# Substitutions in an antibody Fv against a DUF5678 protein

The target is a DUF5678 domain-containing protein from Candidatus Dojkabacteria, and the sequence used may be just one domain of it. The site in question spans helices, strands and loops, and mixes acidic side chains with hydrophobic ones.

Target sequence: MYHAIILENSLTDPDSFLEEYVPFAIKHLTDSGWIVQGVEVKDSEIDAFTAALQEQMQQGPWYNHMYNESGELTIVFKDRIYRVETPDDIMPVWEYAKELNIPEEQLQFEPASFEEEEEFFTNGSAD

Starting Fv: VH: QVQLVQSGAEVKKPGASVKVSCKASGYTFTSHNIHWVRQAPGQGLEWMGEINVRKDKTNYNEKFKSRVTMTRDTSTSTVYMELSSLRSEDTAVYYCARVRRLWYFDLWGQGTTVTVSS VL: DIQMTQSPSSLSASVGDRVTITCRASQGVAIFLAWYQQKPGKAPKLLIYSASKLQTGVPSRFSGSGSGTDFTFTISSLQPEDIATYYCQQTFTSHQTFGQGTKLEIK

Predicted starting complex, target first:
């Protein structure tokens, strides 16, 4: 089972893309007005979901991410996909995000595990 | 309750091996890698290596690579660290630690003192 | 390997003082830096992750800042229970490395 963390504002047509998914959680980021949805995706559907997600992303400084029970983290940019299992896997992501002018503080990939979800989605932080 | 519980203290002679266990409870064992860190008396922390619990894949500090073996048993939610060809400078407290998705050790075992003396 | 150098190696301060510890990386580690507290005879405890984020259950008098190579850990008002050794750790590479530690004592 995968959980995908989707920034609606990164998508060309988020309502159309997300229509067939019931989110397990939604968070409104007060500073930006951005909306983050968590959606559950079966292992058998994850490759098709990832391809469709990437296709629906706008060009620009956007990423979405997903993770599974085993700790595999996948980061999806419009033109690149990175799989991250160790800290060494982060360096290419960091370099590419810098080319896109994504601020360092946004490269936290929160939440990054099922255990982190409750804190992230129930935390009222406006940071 | 989320915890890592390690096996008890050990006294070994030079040239022997030691195998320290680390039992996880209160969380999904296969969702987190386990790292091993040691601390010699009066010294700082030294990273020894990690095991990907799900894939049974290890990555060792080059300093220990020829002498260390990390394994896991998913049926008992336990990881093991074995250090062979012990020397007196291997006298240390050995910790297992759970990583919070690539970055930080948010849960530590209580430590296992290994004393190597002739 | 990325070397982490802490300053100072030890310090003494009074209850209520502001305490600052620095950590310098031998090469850039972005924000992948943590701070740990270790009391005598105990395992380390995570205080700060991602350079500046406070771990759940950690008092707000603890804070961290910095990115790249230069990082700062601060205790805004030192308490008696803060007697410990403090370590920074980089997590930017798979070969994790720690600073040498800073021993904090109360006057």
């Amino acid at each position: 089972m995968y959980h995908a963390i989707i920034l609606e504002n990164s998508l060309t047509d988020p309502d159309s893309f997300l229509e067939e998914y019931v989110p397990f959680a939604i968070k409104h980021l007060t500073d930006s007005g951005w909306i983050v949805q968590g959606v559950e995706v079966k292992d058998s559907e994850i490759d098709a979901f990832t391809a469709a997600l990437q296709e629906q992303m706008q060009q620009g400084p956007w990423y979405n991410h997903m993770y599974n029970e085993s700790g595999e983290l996948t980061i999806v940019f419009k033109d690149r996909i990175y799989r991250v299992e160790t800290p060494d896997d982060i360096m290419p992501v960091w370099e590419y995000a810098k080319e896109l002018n994504i601020p360092e503080e946004q490269l936290q990939f929160e939440p990054a595990s099922f255990e982190e979800e409750e804190e992230f989605f129930t935390n009222g932080s406006a940071d | 309750q989320v915890q890592l519980v390690q096996s008890g203290a050990e006294v070994k002679k030079p040239g022997a091996s030691v195998k320290v266990s680390c039992k996880a409870s209160g969380y999904t064992f296969t969702s987190h890698n386990i790292h091993w860190v040691r601390q010699a008396p009066g010294q700082g922390l030294e990273w020894m290596g990690e095991i990907n619990v799900r894939k049974d894949k290890t990555n060792y500090n080059e300093k220990f690579k020829s002498r260390v073996t990390m394994t896991r048993d998913t049926s008992t939610s336990t990881v093991y660290m074995e250090l062979s060809s012990l020397r007196s400078e291997d006298t240390a407290v050995y910790y297992c630690a759970r990583v919070r998705r690539l970055w930080y050790f948010d849960l530590w075992g209580q430590g296992t003192t290994v004393t190597v003396s002739s | 390997d990325i070397q982490m150098t802490q300053s100072p190696s030890s310090l003494s301060a009074s209850v209520g003082d502001r305490v600052t510890i620095t950590c310098r990386a031998s090469q850039g580690v972005a924000i992948f830096l943590a701070w740990y507290q270790q009391k005598p005879g105990k395992a380390p405890k995570l205080l700060i992750y991602s350079a500046s984020k406070l771990q759940t259950g950690v008092p707000s008098r603890f804070s961290g800042s910095g990115s790249g190579t230069d990082f700062t850990f601060t205790i805004s008002s030192l308490q008696p229970e803060d007697i410990a050794t403090y370590y920074c750790q980089q997590t930017f590479t798979s070969h994790q490395t720690f600073g040498q530690g800073t021993k904090l004592e109360i006057k």

All structures and binding changes here are computed predictions, and none has been confirmed by measurement. Antibody residues are labelled HC (heavy chain) or LC (light chain) and numbered sequentially along each chain; all other residues belong to the target. The starting Fv, our first running best, cannot be placed on the target with confidence.

## 1. HC L102H

The model says HC L102H weakens the interface. This puts a polar ring in place of an aliphatic side chain in CDR-H3, but neither version docks reliably, so contacts cannot explain the drop.

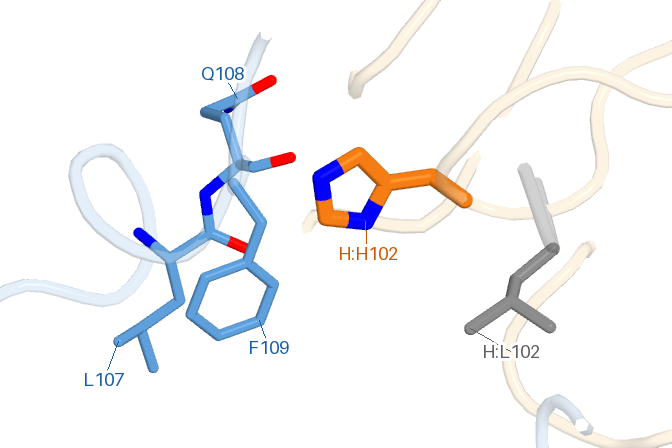
HC L102H near target Leu107, Gln108 and Phe109, with the old binder laid onto the new pose (old side chain gray, new orange, target residues blue). The close-ups each come from a single predicted structure, whose polar contacts are dashed; the text goes by what most predictions agree on, which may be fewer bonds.

## 2. LC F32Y

By the model's reckoning, LC F32Y binds about as well as the running best. Adding a hydroxyl to this CDR-L1 ring leaves the pose unresolved, and we keep the starting sequence.

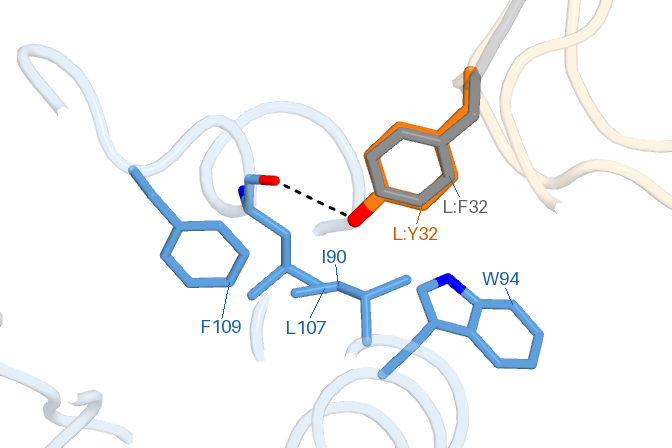
LC F32Y with target Ile90, Trp94, Leu107 and Phe109.

## 3. HC K55N + L102W

With HC K55N + L102W, predicted recognition is poorer. CDR-H2 loses a positive charge and CDR-H3 gains a bulky indole. With no dependable pose, I cannot say which matters.

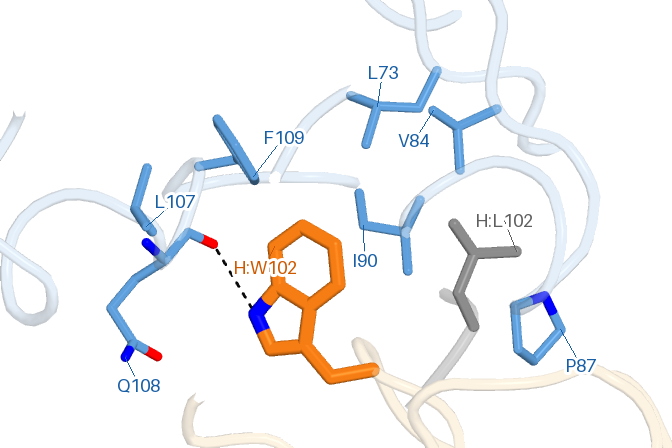
HC L102W with target Leu73, Val84, Pro87, Ile90 and Phe109.

## 4. HC R101A + LC K53R + LC H95P

Predicted binding after HC R101A + LC K53R + LC H95P is reduced. The variant removes a CDR-H3 charge, keeps one in CDR-L2 and constrains the CDR-L3 backbone. Placement remains uncertain, and the three effects cannot be separated.

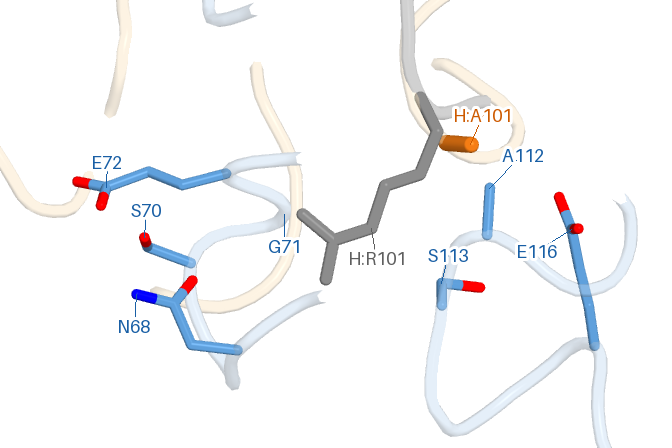
HC R101A with target Gly71, Glu72, Ala112 and Glu116.

## 5. LC S94H

The model has LC S94H weakening the interface. An imidazole replaces a small CDR-L3 hydroxyl, again without trustworthy contacts to interpret.

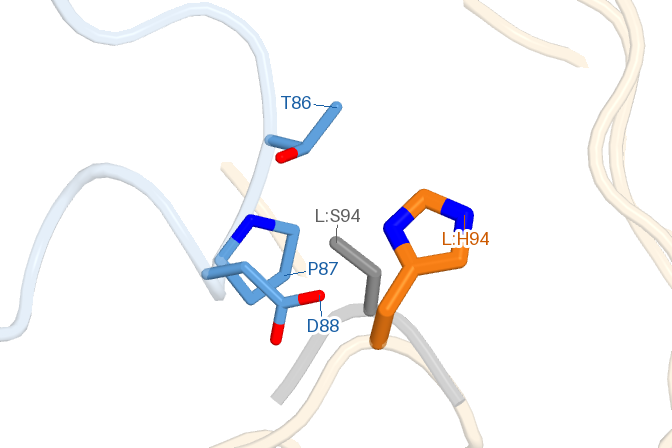
LC S94H with target Thr86, Pro87 and Asp88.

## 6. LC A30L + F32Y + F92L

LC A30L + F32Y + F92L is predicted to bind far more strongly, and becomes the running best. We now have a confident pose, with the light chain against a target helix. LC Leu30 packs on Met91 and Trp94, while LC Tyr32 rests on Ile90 and hydrogen-bonds to Trp94. In CDR-L3, LC Leu92 meets Met91 and makes a backbone-to-backbone hydrogen bond with Asp88.

Leucines and an aromatic ring plausibly suit this hydrophobic helix face. Since LC F32Y alone made little difference, the gain appears to need at least one of the leucine substitutions.

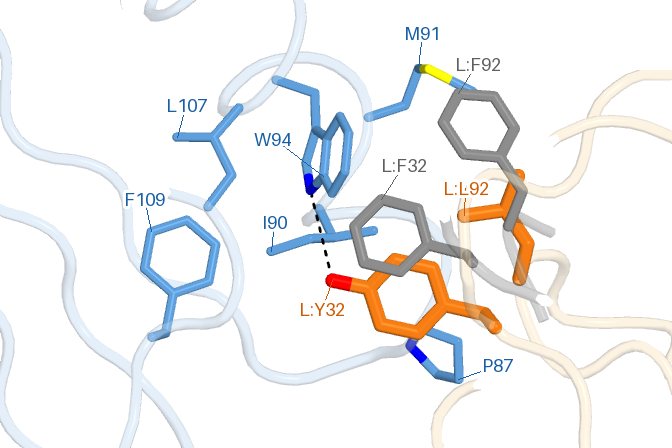
LC F92L and LC F32Y with target Pro87, Ile90, Met91 and Trp94.

## 7. LC Y32K

With LC Y32K, modelled recognition is far poorer. The tyrosine covered Ile90 and hydrogen-bonded to Trp94; with lysine, the confident pose is gone. A flexible, charged side chain is probably a poor stand-in for a ring on this nonpolar patch.

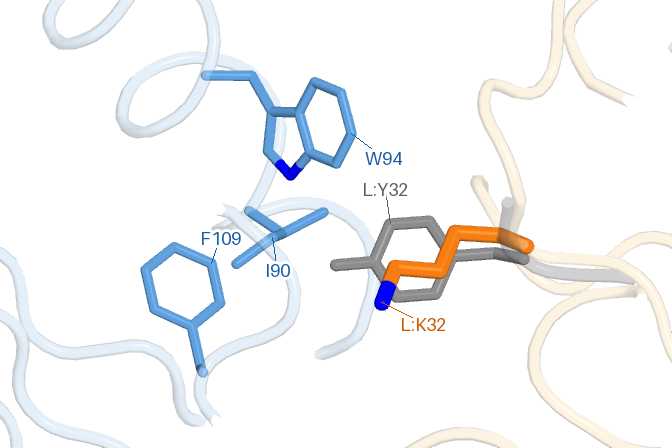
LC Y32K laid onto the earlier design's pose, with target Ile90, Trp94 and Phe109.

## 8. LC Y49K + T93W

Predicted binding after LC Y49K + T93W falls sharply. Framework LC Tyr49 had no persistent target contact, and LC Thr93 only grazed Pro87 and Asp88, yet the variant no longer docks reliably. Crowding by the indole or lost support for the loops is possible, but the contacts do not settle it.

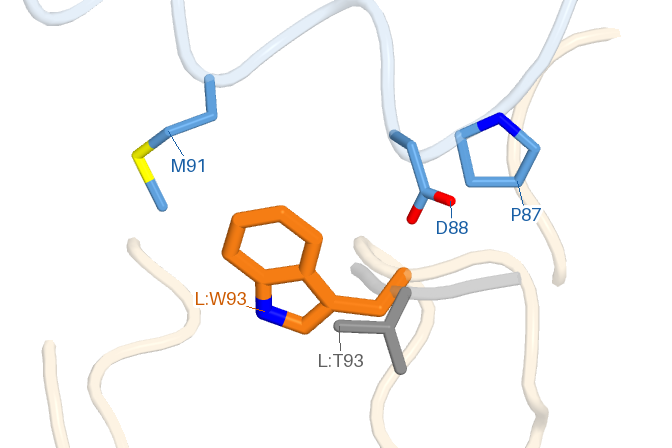
LC T93W laid onto the earlier design's pose, with target Pro87, Asp88 and Met91.

## 9. HC S31N + L102H

The model says HC S31N + L102H greatly weakens the interface. HC Ser31 in CDR-H1 lay against Glu69, and HC Leu102 against Gly71, Val84, Glu85 and Thr86; the variant has no clear pose. I suspect the histidine, which also lowered predicted binding alone in variant 1.

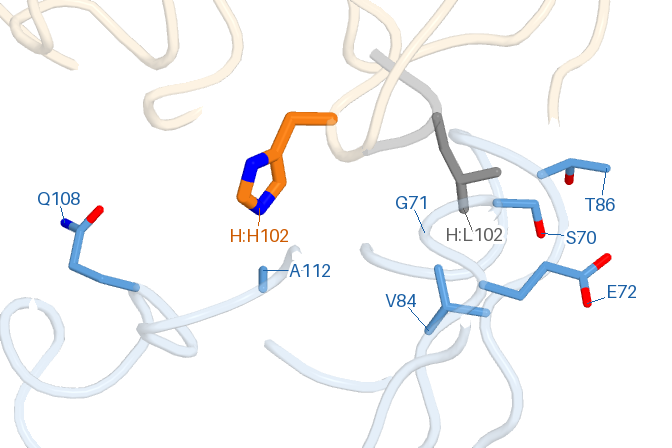
HC L102H laid onto the earlier design's pose, with target Gly71, Val84 and Thr86.

## 10. HC S31N + LC Q96R

By the model's reckoning, HC S31N + LC Q96R is a stronger binder, and it becomes the running best. HC Asn31 packs on Glu69 as the serine did, and LC Arg96 in CDR-L3 brushes Pro87 as the glutamine did. The backbone bond from LC Leu92 to Asp88 is lost, so contacts do not explain the gain.

Extra positive charge might help against an acidic target, though neither substitution is isolated. Asparagine is evidently tolerated here, which strengthens the case against histidine in variant 9.

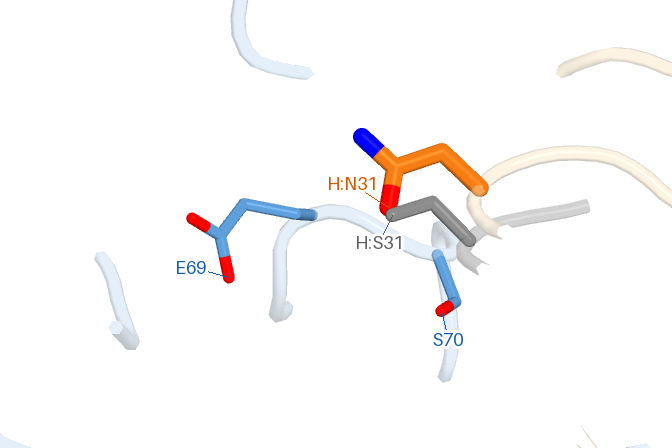
HC S31N with target Glu69 and Ser70.

## 11. HC L102H + LC K53R + LC T93S

With HC L102H + LC K53R + LC T93S, predicted recognition is much poorer. Beforehand, HC Leu102 packed on Gly71, Val84 and Glu85, LC Lys53 formed a salt bridge with Glu110, and LC Thr93 skimmed Pro87 and Asp88. Afterwards the pose is uncertain. The light-chain substitutions are conservative, so histidine is again the likeliest cause.

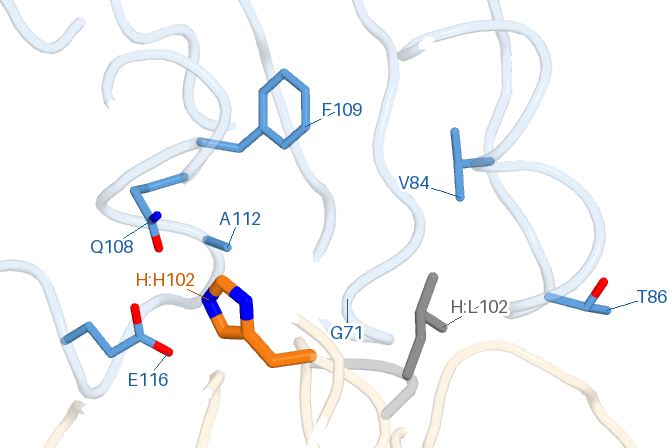
HC L102H laid onto the earlier design's pose, with target Gly71, Val84, Thr86 and Ala112.

## 12. LC K53R + T91V + T93S

Predicted binding after LC K53R + T91V + T93S is reduced. LC Arg53 retains the Glu110 salt bridge, and LC Val91 and LC Ser93 keep the threonines' glancing contacts, both with Pro87 and the latter also with Asp88. Elsewhere, HC Arg54 loses its hydrogen bond to Ser70, but the contacts offer no clear cause.

The pose survives LC K53R and LC T93S here, which points further to the histidine in variant 11.

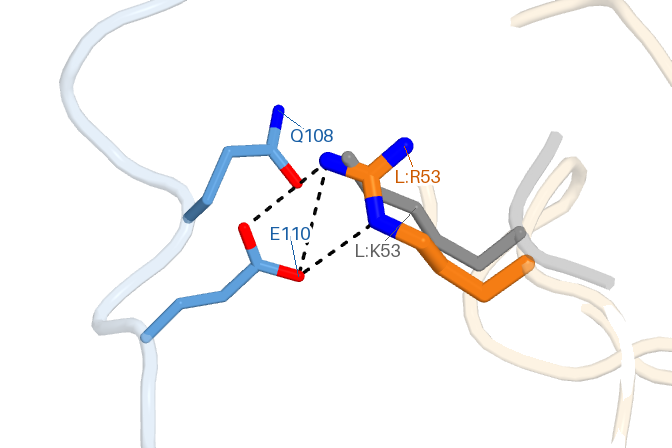
LC K53R with target Gln108 and Glu110.

## 13. LC Y32D + S50N + T91A

The model has LC Y32D + S50N + T91A severely weakening the interface, and the pose becomes unreliable. LC Ser50 in CDR-L2 and LC Thr91 had only marginal contacts, with Gln108 and Pro87 respectively. LC Tyr32, however, packed on Ile90 and Trp94 and hydrogen-bonded to the latter. Although not isolated here, its replacement echoes variant 7 and suggests that neither charge can substitute for the ring.

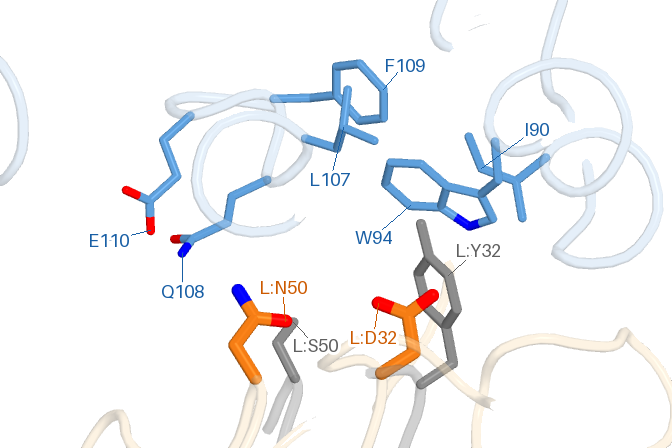
LC Y32D and LC S50N with target Ile90, Trp94, Gln108 and Glu110.

## 14. HC R101A

HC R101A is predicted to bind more strongly, and becomes the running best. The arginine hydrogen-bonded to the Gln108 backbone, packed on Ala112 and Glu116, and formed a salt bridge with Glu116. Alanine keeps only the Ala112 contact.

The neighbours adjust: HC His32 gains a hydrogen bond to Glu115, HC Arg100 packs on Glu116, and HC Leu102 reaches Pro87. Meanwhile, HC Trp103 leaves Val84 and the HC Arg54 bond to Ser70 goes. I infer that the small side chain lets CDR-H3 settle better in this pose. Variant 4 included the same substitution, but with two others and before any pose was established.

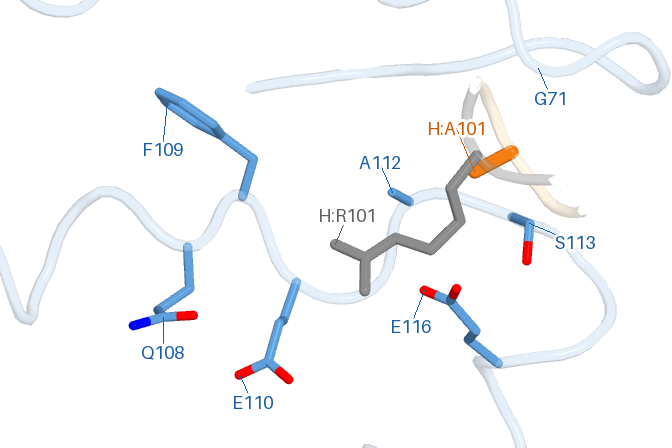
HC R101A with target Gln108, Ala112 and Glu116.

## 15. HC L102H

With HC L102H, modelled recognition is far poorer. Leucine spanned Gly71, Val84, Glu85, Thr86 and Pro87. Histidine packs only on Gly71 and hydrogen-bonds to its backbone, while HC Arg54 picks up contact with Ser70. These additions apparently cannot repay the lost packing, consistent with the decline in every variant carrying this histidine.

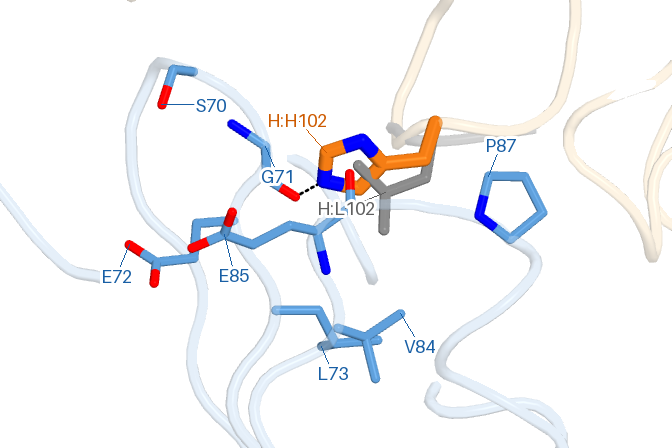
HC L102H with target Gly71, Val84, Glu85 and Pro87.

## 16. HC R100N + LC K53R + LC T93S

Predicted binding after HC R100N + LC K53R + LC T93S is greatly reduced. HC Arg100 packed on Glu115 and Glu116 and formed a salt bridge with Glu116; asparagine makes no lasting contact. LC Arg53 keeps the Glu110 bridge and adds packing there, and LC Ser93 still grazes Pro87 and Asp88.

HC His32 loses its bond to Glu115, HC Lys55 its bridge to Glu72, and HC Leu102 its contact with Gly71. New packing of HC Leu102 on Ala112, and of HC Trp103 on Val84 and Thr86, does not compensate. Losing the arginine beside two glutamates is the likeliest explanation, though it is not tested alone.

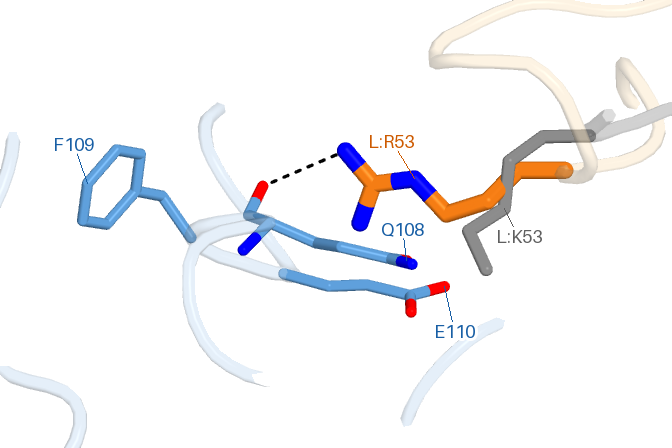
LC K53R with target Gln108, Phe109 and Glu110.

## What this target wants from a binder

The best design overall is variant 14, carrying HC S31N + R101A and LC A30L + F32Y + F92L + Q96R. It has a confident modelled interface and is predicted to bind far better than the starting Fv.

Final Fv: VH: QVQLVQSGAEVKKPGASVKVSCKASGYTFTNHNIHWVRQAPGQGLEWMGEINVRKDKTNYNEKFKSRVTMTRDTSTSTVYMELSSLRSEDTAVYYCARVRALWYFDLWGQGTTVTVSS VL: DIQMTQSPSSLSASVGDRVTITCRASQGVLIYLAWYQQKPGKAPKLLIYSASKLQTGVPSRFSGSGSGTDFTFTISSLQPEDIATYYCQQTLTSHRTFGQGTKLEIK

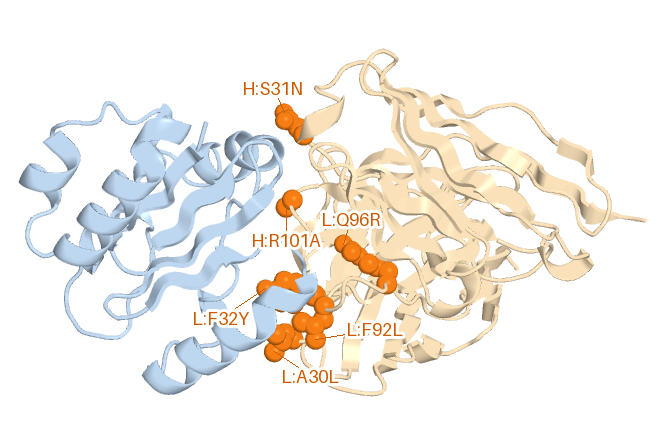
The final complex, with the target pale blue, the binder pale orange and side chains that differ from the start as orange spheres.

The predictions favor hydrophobic cover for the helix bearing Ile90, Met91 and Trp94. LC Leu30, LC Ile31 and LC Leu92 supply aliphatic packing, and LC Tyr32 adds a ring and a hydrogen bond. In CDR-H3, they favor leucine at HC 102 against Gly71 and the stretch from Val84 to Pro87, with HC Trp103 on Pro87 and Ile90 and a small alanine at HC 101 against Ala112.

Around this core, the favored design meets target carboxylates with positive side chains: HC Arg100 with Glu116, HC Lys55 with Glu72 and Glu85, and LC Lys53 with Glu110. Hydrogen bonds join HC His32 to Glu115, LC Thr56 to Glu119 and LC Ser94 to Asp88.

The predictions argue against histidine at HC 102, charge at LC 32 and, less directly, loss of HC Arg100. LC K53R, only ever tried in combination, shows no advantage. Nor is every salt bridge worth keeping: at HC 101, the model prefers alanine to an arginine that makes one.